# Fitting a minibinder to a DUF86 protein

The surface this binder covers combines a hydrophobic patch, several acidic side chains and a helix rich in arginine. It belongs to a DUF86 domain-containing protein from a Dehalococcoidia bacterium. All structures and binding outcomes here are computed predictions, not laboratory measurements.

Target sequence: MYNNQRDWRLRLSDIRDSAEKVLRYVQGMDFDTFSQDQRTIDAVIRNFEIIGEAARHVPDEFKSAHSHISWRETTRMRNRLIHGYFGVNVAIVWDTIVNDLPPLLSSIRELVESHPYTTDHN

Starting binder, 89 residues: SFEEALEEVRRHPEETLEELAAEMQAMVDDPNPPKEERRRRKRIHLLFIQLNYIARQQDKAFAPYLHRAARLYNRFAARHLTDDELLED

A model of the two together, with the target as the first chain:
């Protein structure tokens, strides 16, 4: 038997927190600065892994009710960016940060606010 | 040679982007045998390597082409590749 699983509403907070970290890490950078900063690139990729794992644990019923979020793309975010064809392609990572992450964060913030986490009624 | 290929990309970046888009679209449209799919994936990969190499070693004026290629790939990968395809070479 497996243990009790983490409340899926906390998974929404995990997505939000990691997305916010990524945007904070690259704040004020342009692509040239980002592409030369391997430490920041690695930290971004790590947070993409956290986002993907958290999204995988959101219930399918909830995902279906909020299909304006690309849950499939979010769940697979790390795998898409670390694909063996390209290795870690910095431009693909940057494009994801600039074009995909802000709308995801905006949507996730709304969901977190409308589905507050509670630890226990007992 | 590798350097001759890079020079062609440098001189004709719009043509390189058009080829990249065409290869990606053909993978969706073409009822391909596995050999043709592998050829297209390798070509897409090579075009990205060439664009990235020039963008990192050349004037920043080339970076916009690399960014356009990255956006194109992200749209293609989001719509047309499975996890297994994304993880495999």
């Amino acid at each position: 038997m497996y243990n009790n699983q983490r409340d899926w509403r906390l998974r929404l907070s995990d997505i939000r927190d990691s997305a916010e970290k990524v945007l904070r890490y690259v704040q004020g950078m342009d692509f040239d600065t980002f592409s030369q900063d391997q430490r920041t690139i690695d930290a971004v990729i790590r947070n993409f892994e956290i986002i993907g794992e958290a999204a995988r644990h959101v219930p399918d019923e909830f995902k279906s009710a909020h299909s304006h979020i690309s849950w499939r793309e979010t769940t697979r975010m790390r795998n898409r960016l670390i694909h063996g064809y390209f290795g870690v392609n910095v431009a693909i990572v940057w494009d994801t940060i600039v074009n995909d992450l802000p709308p995801l964060l905006s949507s996730i913030r709304e969901l977190v606010e409308s589905h507050p986490y509670t630890t226990d009624h007992n | 040679s590798f350097e001759e290929a890079l020079e062609e990309v440098r001189r004709h970046p719009e043509e390189t982007l058009e080829e990249l888009a065409a290869e990606m679209q053909a993978m969706v449209d073409d009822p391909n045998p596995p050999k043709e799919e592998r050829r297209r994936r390798k070509r897409i990969h090579l075009l990205f390597i060439q664009l990235n190499y020039i963008a990192r070693q050349q004037d920043k004026a080339f970076a916009p082409y690399l960014h356009r290629a990255a956006r194109l790939y992200n749209r293609f990968a989001a719509r047309h590749l499975t996890d297994d395809e994304l993880l495999e070479d």

The binder's helix 4 crosses target F31, A91 and I92 and reaches the acidic D95 and D100. The following loop and helix 5 meet target R72, R76 and R80. Each variant makes two replacements in the parent sequence, meaning the best binder so far.

1. Binder F48, in helix 3, rests on target I92, and binder L86, in helix 5, on target N79 and R80. Would F to Q at position 48 and L to Y at position 86 give a firmer predicted hold? Result: No, a far weaker one is predicted. The binder has no reliable placement, so lost hydrophobic cover on I92 is only a possible cause.

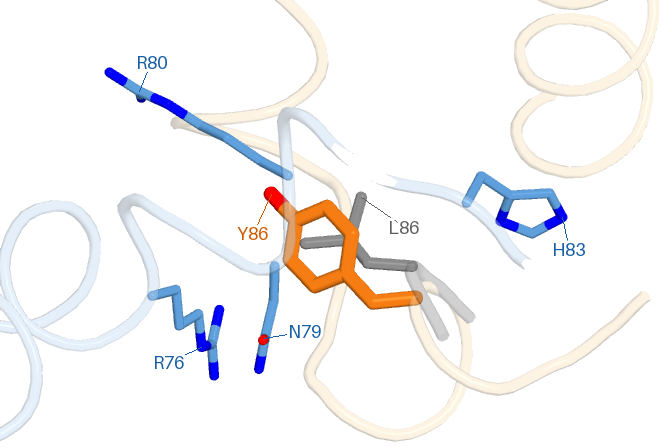
L to Y at position 86, with the old side chain gray, the new one orange, and target R76, N79, R80 and H83 blue. Only one of the repeated predictions is pictured each time, with dashes for its possible hydrogen bonds; a bond that most other predictions lack is treated as absent in the text.

2. Binder H67, in helix 4, touches target F31, while the backbone of binder loop residue L81 hydrogen-bonds to target R72. Is a variant with H to V at position 67 and L to Y at position 81 predicted to bind better? Result: No, it is predicted to be far worse. Its placement is uncertain, but valine may be too short to reach F31.

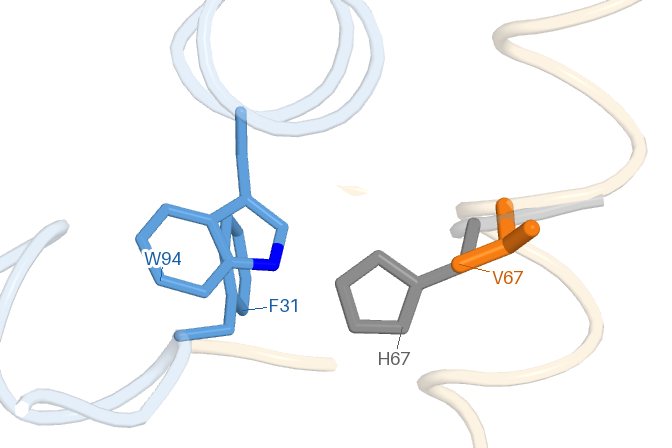
H to V at position 67, overlaid on the parent pose, near target F31 and W94.

3. Binder R56, in helix 3, only grazes target S35, and the backbone of binder L81 bonds to target R72. What do R to P at position 56 and L to F at position 81 do to binding? Result: They impair predicted binding. P56 makes no lasting contact, and the F81 backbone bonds to target R76 instead of R72. Proline, lacking a backbone NH, may disturb the helix.

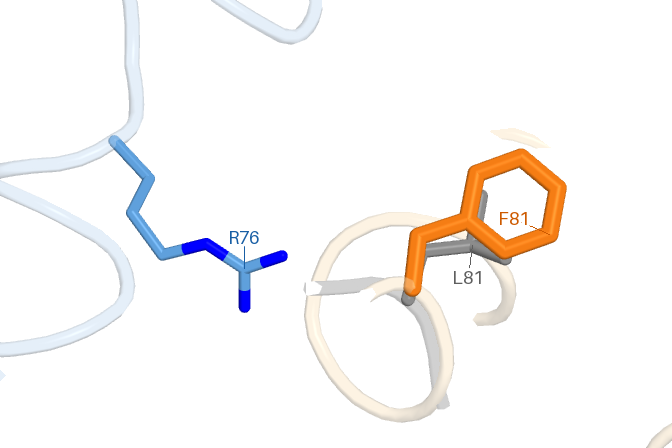
L to F at position 81, beside target R76.

4. In helix 4, binder L66 lies against target F31 and A91, and binder A77 against target R80. Is weaker binding predicted for L to G at position 66 and A to L at position 77? Result: Yes, weaker binding is predicted. L77 still touches R80 and binder L86 gains target R76, but G66 loses its contacts. Glycine probably sacrifices both packing and helix stability.

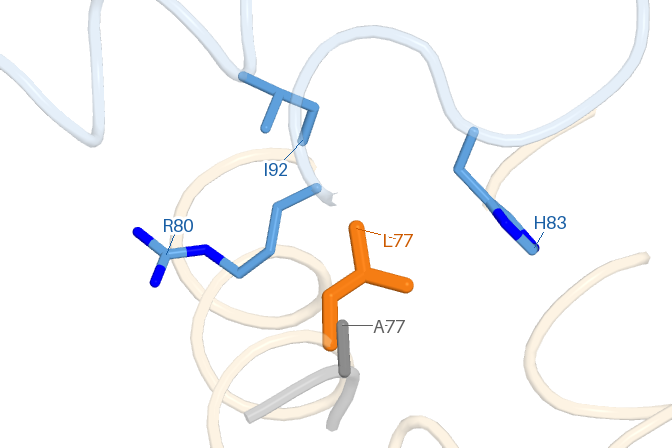
A to L at position 77, near target R80, H83 and I92.

5. Binder Y73, in helix 4, covers target I92, while E88 in the binder's tail brushes target H83 and Y85. Are Y to E at position 73 and E to Q at position 88 favourable or unfavourable? Result: Strongly unfavourable for predicted binding. E73 hydrogen-bonds to target N89, and Q88 has no stable partner. The binder shifts, gaining some contacts but losing its L66 packing and the salt bridge from its R71 to target D100. A carboxylate likely suits I92 poorly.

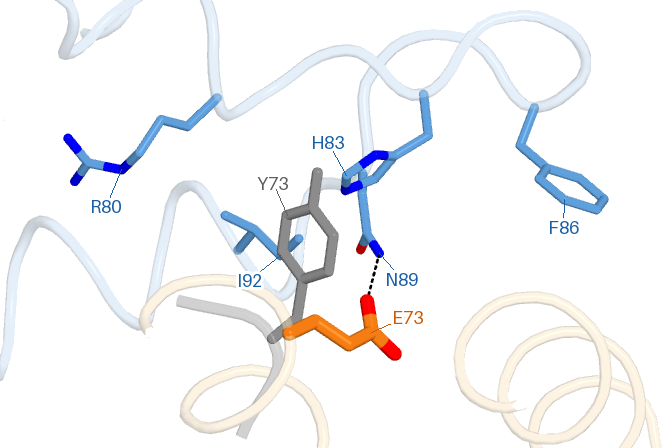
Y to E at position 73, near target R80, H83, F86, N89 and I92.

6. Binder R56 skims target S35, and binder L81 holds target R72 through its backbone alone. How do R to K at position 56 and L to E at position 81 change binding? Result: They boost predicted binding, and this variant becomes the parent sequence. K56 has no steady contact, while E81 forms salt bridges with target R72 and R76, and binder D83 loses its bridge to R76. Charge pairing plausibly helps in this pose, though neither replacement is tested alone.

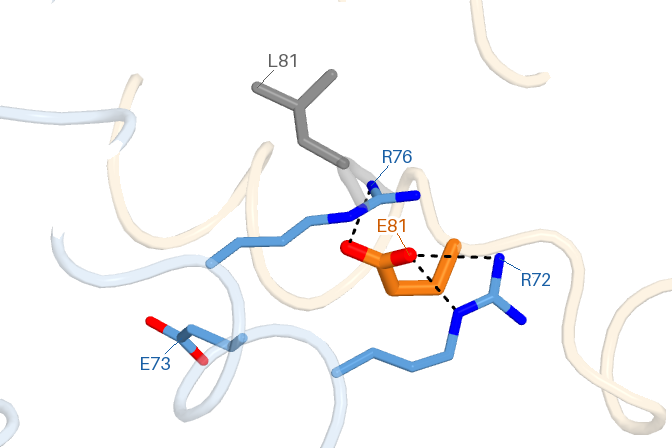
L to E at position 81, with the old binder overlaid on the new pose, near target R72, E73 and R76.

7. Binder A70, in helix 4, nestles against target A91, I92 and D95, and binder E81 pairs with the target's arginines. Would A to S at position 70 and E to Q at position 81 tighten the predicted hold? Result: No, the modelled hold loosens greatly. No dependable pose emerges. A hydroxyl in a snug, largely nonpolar site could be responsible, as could the lost charge.

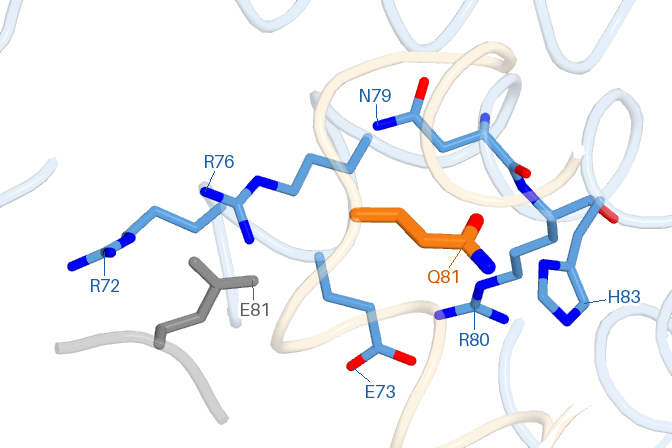
E to Q at position 81, overlaid on the parent pose, near target R72, E73, R76, N79, R80 and H83.

8. Binder Y73 sits on target I92, and binder E81 bridges target R72 and R76. Are Y to N at position 73 and E to D at position 81 predicted to make a better binder? Result: No, it is predicted to be far worse. The binder's position is unresolved, but the small, polar asparagine probably cannot replace the ring's packing.

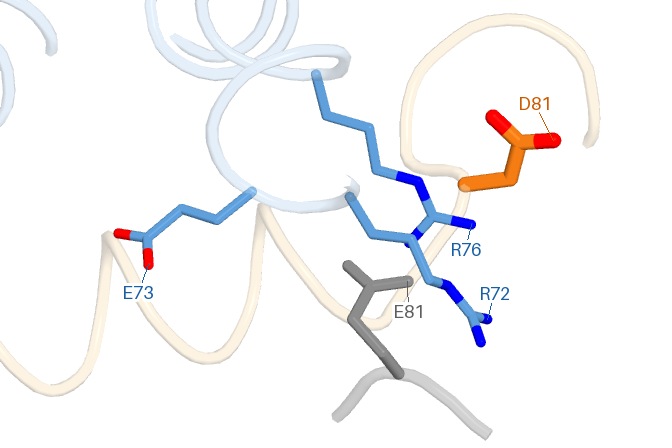
E to D at position 81, overlaid on the parent pose, near target R72, E73 and R76.

9. Binder F48 now touches target V88 and I92, and binder A78, in helix 4, meets target E73. What do F to S at position 48 and A to Y at position 78 do? Result: They severely impair predicted binding. No clear docking emerges. Serine may leave a gap, and tyrosine may be too bulky for alanine's place.

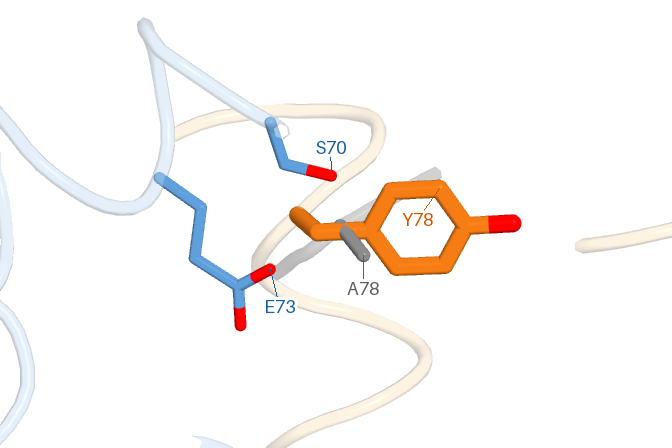
A to Y at position 78, near target S70 and E73.

10. Binder A70 abuts target A91, I92 and D95, and binder E81 reaches the target's arginines. Is weaker binding predicted with A to S at position 70 and E to D at position 81? Result: Yes, much weaker binding is predicted. The pose is again uncertain. Keeping the negative charge does not rescue a serine variant, although aspartate's shorter reach may carry its own cost.

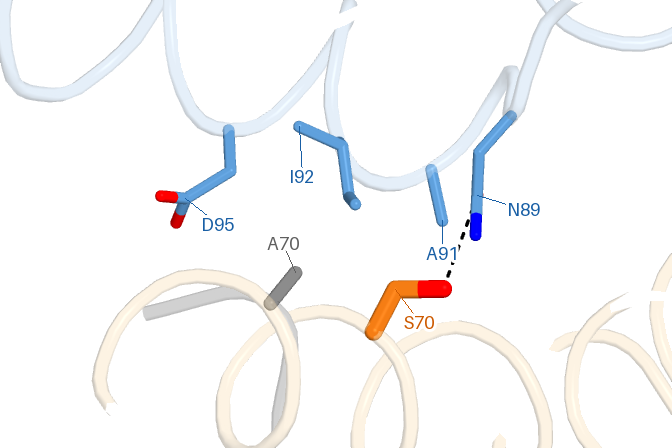
A to S at position 70, near target N89, A91, I92 and D95.

11. Binder N74, in helix 4, hydrogen-bonds to target D95, T96 and the I92 backbone, and binder E81 pairs with target R72 and R76. Are N to D at position 74 and E to R at position 81 favourable? Result: They are predicted to be very unfavourable. There is no trustworthy pose, but repulsion is plausible, since aspartate would face target D95 and arginine would face target R72 and R76.

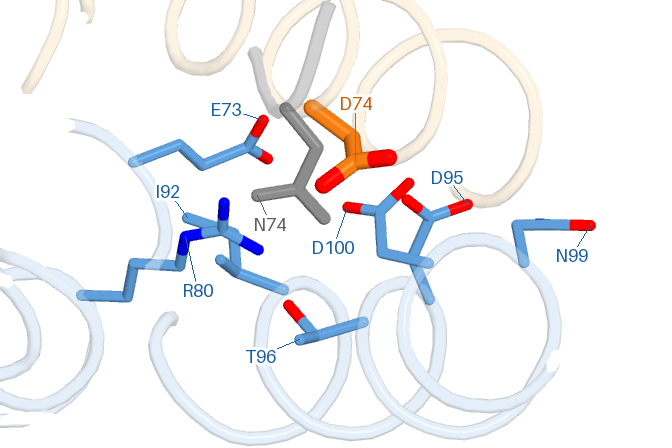
N to D at position 74, overlaid on the parent pose, near target E73, R80, I92, D95, T96, N99 and D100.

12. Binder F48 leans on target V88 and I92, while its neighbour I49 scarcely reaches V88. How do F to Y at position 48 and I to L at position 49 change binding? Result: They sharply erode predicted binding. Y48 contacts target N89 and I92, and L49 meets target F86. Binder E81 loses target R72, while binder D83 regains its bridge to R76. Modest changes in helix 3 seem to travel across the interface.

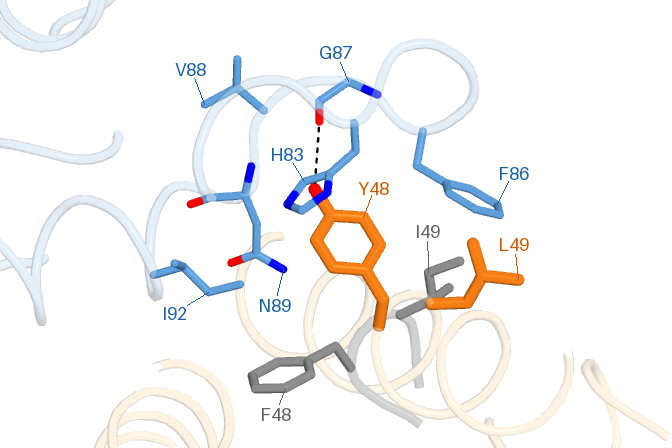
F to Y at position 48 and I to L at position 49, near target H83, F86, G87, V88, N89 and I92.

13. Binder R41, in helix 3, has no regular target partner, whereas binder Y73 covers target I92. Would R to H at position 41 and Y to L at position 73 give a firmer modelled grip on the target? Result: No, the predicted grip is far less firm. No convincing pose appears. Hydrophobicity alone may not suffice at position 73, though the histidine could also matter.

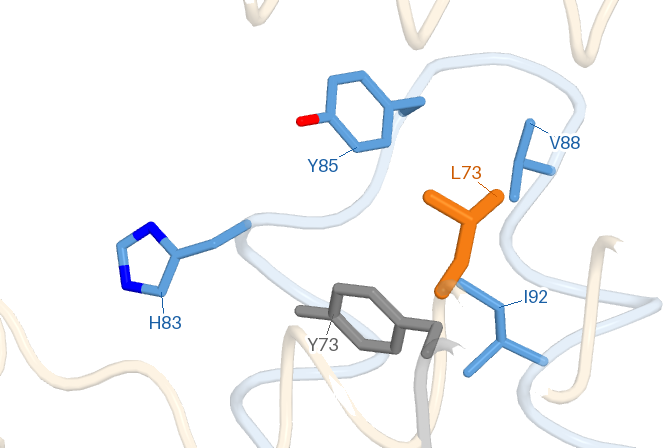
Y to L at position 73, near target H83, Y85, V88 and I92.

14. Binder F48 contacts target V88 and I92, and binder N74 bonds to target I92, D95 and T96. Is a variant with F to Q at position 48 and N to M at position 74 predicted to bind better? Result: No, it is predicted to be much worse. Its placement is unreliable. Glutamine is less hydrophobic, and methionine probably cannot sustain those hydrogen bonds.

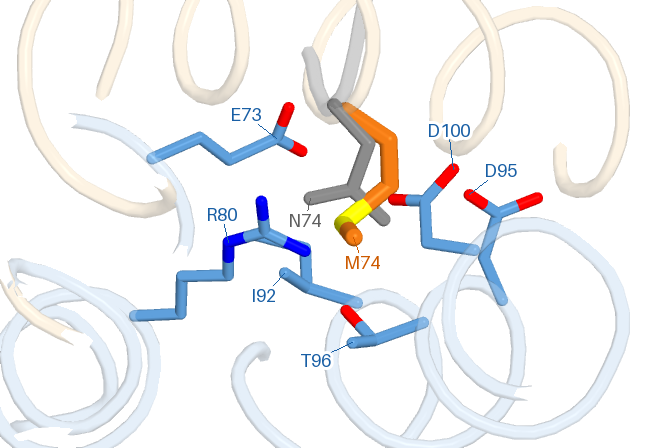
N to M at position 74, overlaid on the parent pose, near target E73, R80, I92, D95, T96 and D100.

15. Binder H67 touches target F31, and binder R71, a turn along the same helix, forms salt bridges with target D95 and D100. What do H to S at position 67 and R to K at position 71 do? Result: They greatly impair predicted binding. The binder finds no settled position. Serine may uncover F31, and lysine may not span both aspartates as arginine's broad tip does.

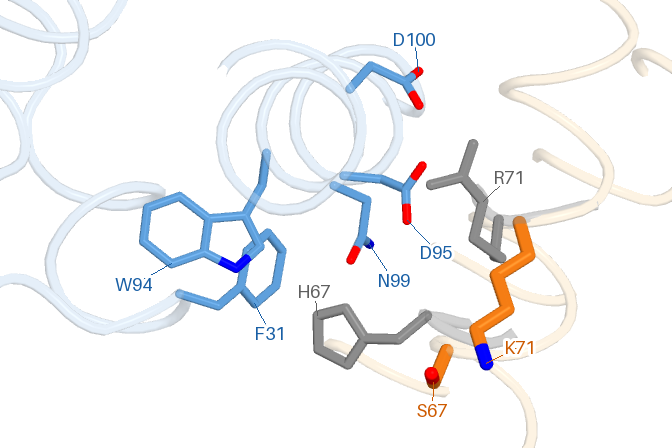
R to K at position 71 and H to S at position 67, overlaid on the parent pose, near target F31, W94, D95, N99 and D100.

16. Binder L66 rests on target F31 and A91, and binder E81 pairs with target R72 and R76. Is weaker binding predicted for L to Q at position 66 and E to Q at position 81? Result: Yes, far weaker binding is predicted. Q66 keeps the same neighbours, and Q81 holds the arginines through its backbone. The pose shifts, parting binder H45 from target F86. A polar amide likely suits the F31 patch less well than leucine.

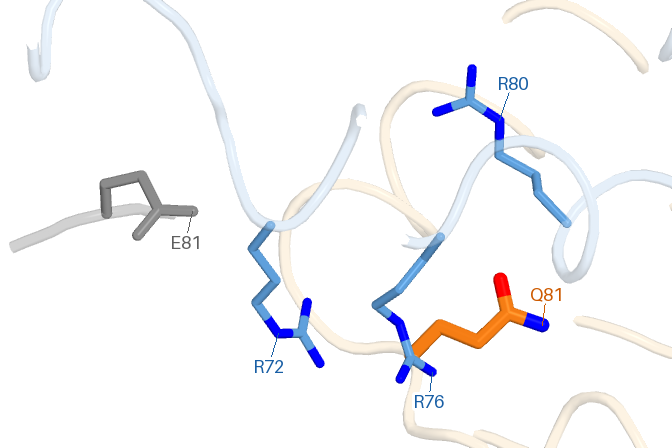
E to Q at position 81, with the old binder overlaid on the new pose, near target R72, R76 and R80.

17. Binder H45, in helix 3, lies on target F86, and binder N74 bonds to target I92, D95 and T96. Are H to Y at position 45 and N to W at position 74 favourable? Result: They are highly unfavourable for modelled binding. No credible pose forms, perhaps because tryptophan overfills asparagine's polar site.

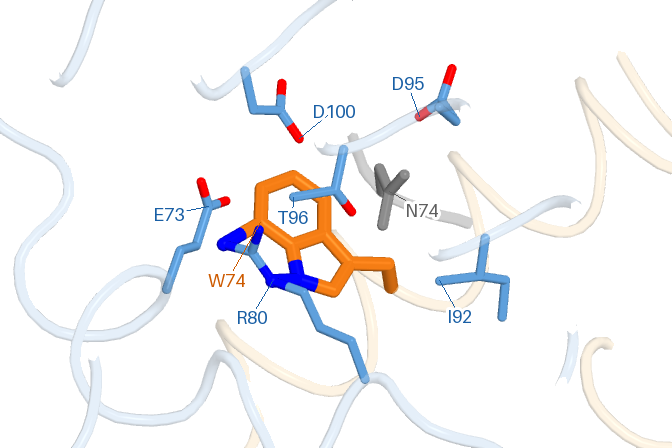
N to W at position 74, near target E73, R80, I92, D95, T96 and D100.

18. Binder H45 touches target F86, and binder E81 bridges target R72 and R76. How do H to M at position 45 and E to L at position 81 change binding? Result: They greatly boost predicted binding, and both are kept. M45 has no steady contact, and the L81 backbone bonds to both arginines. The pose shifts, bringing binder L46 onto target I82 and binder I49 onto target V88 and I92, as binder F48 and A70 leave I92. The replaced residues' own contacts do not explain the gain, which may come from this repacking.

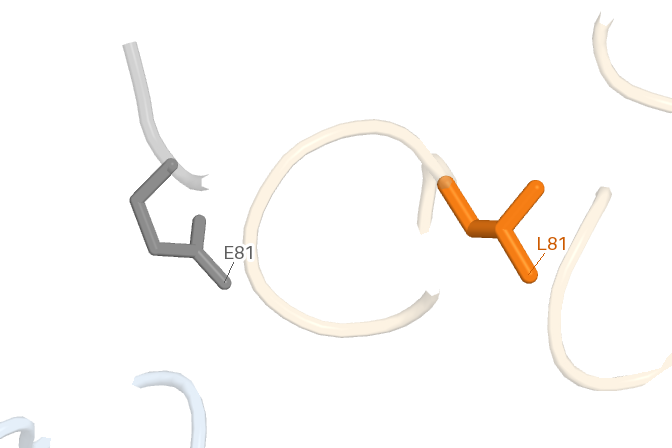
E to L at position 81, with the old binder overlaid on the new pose and no target residue close enough to draw.

That last variant is the best overall, predicted to bind far better than the start and with a confidently modelled interface. Position 81 is leucine again, so the net replacements are H to M at position 45 and R to K at position 56. K56 now touches target F31 and forms a salt bridge with target D32.

Final binder: SFEEALEEVRRHPEETLEELAAEMQAMVDDPNPPKEERRRRKRIMLLFIQLNYIAKQQDKAFAPYLHRAARLYNRFAARHLTDDELLED

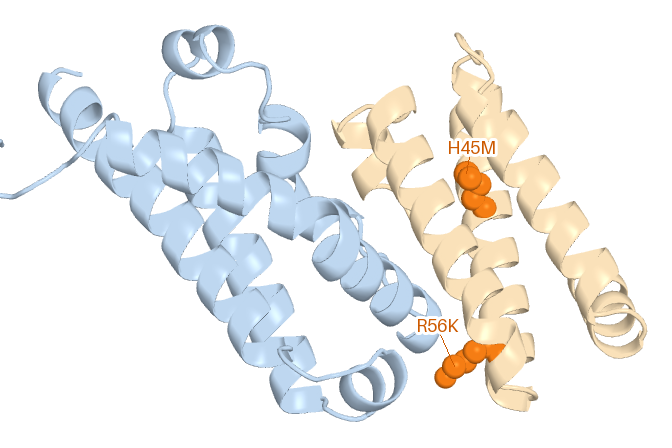
The final complex, with the target pale blue, the binder pale orange and side chains that differ from the start as orange spheres.

What does this target want? The predictions favor hydrophobic cover for target F31, I82, V88, A91 and I92, supplied by binder L46, I49, L66, H67, a small A70 and an aromatic Y73. They favor asparagine at binder position 74 for hydrogen bonds, arginine at 71 for target D95 and D100, and lysines at 56 and 60 beside target D32. Position 81 needs no charge in the best pose, where its backbone engages target R72 and R76 and binder D83 pairs with R76.

Because the replacements come in pairs, individual blame is tentative. Still, the predictions argue against proline or glycine within the binder's helices, polar replacements at 48, 66, 70 or 73, bulk at 78, and giving up the asparagine at 74.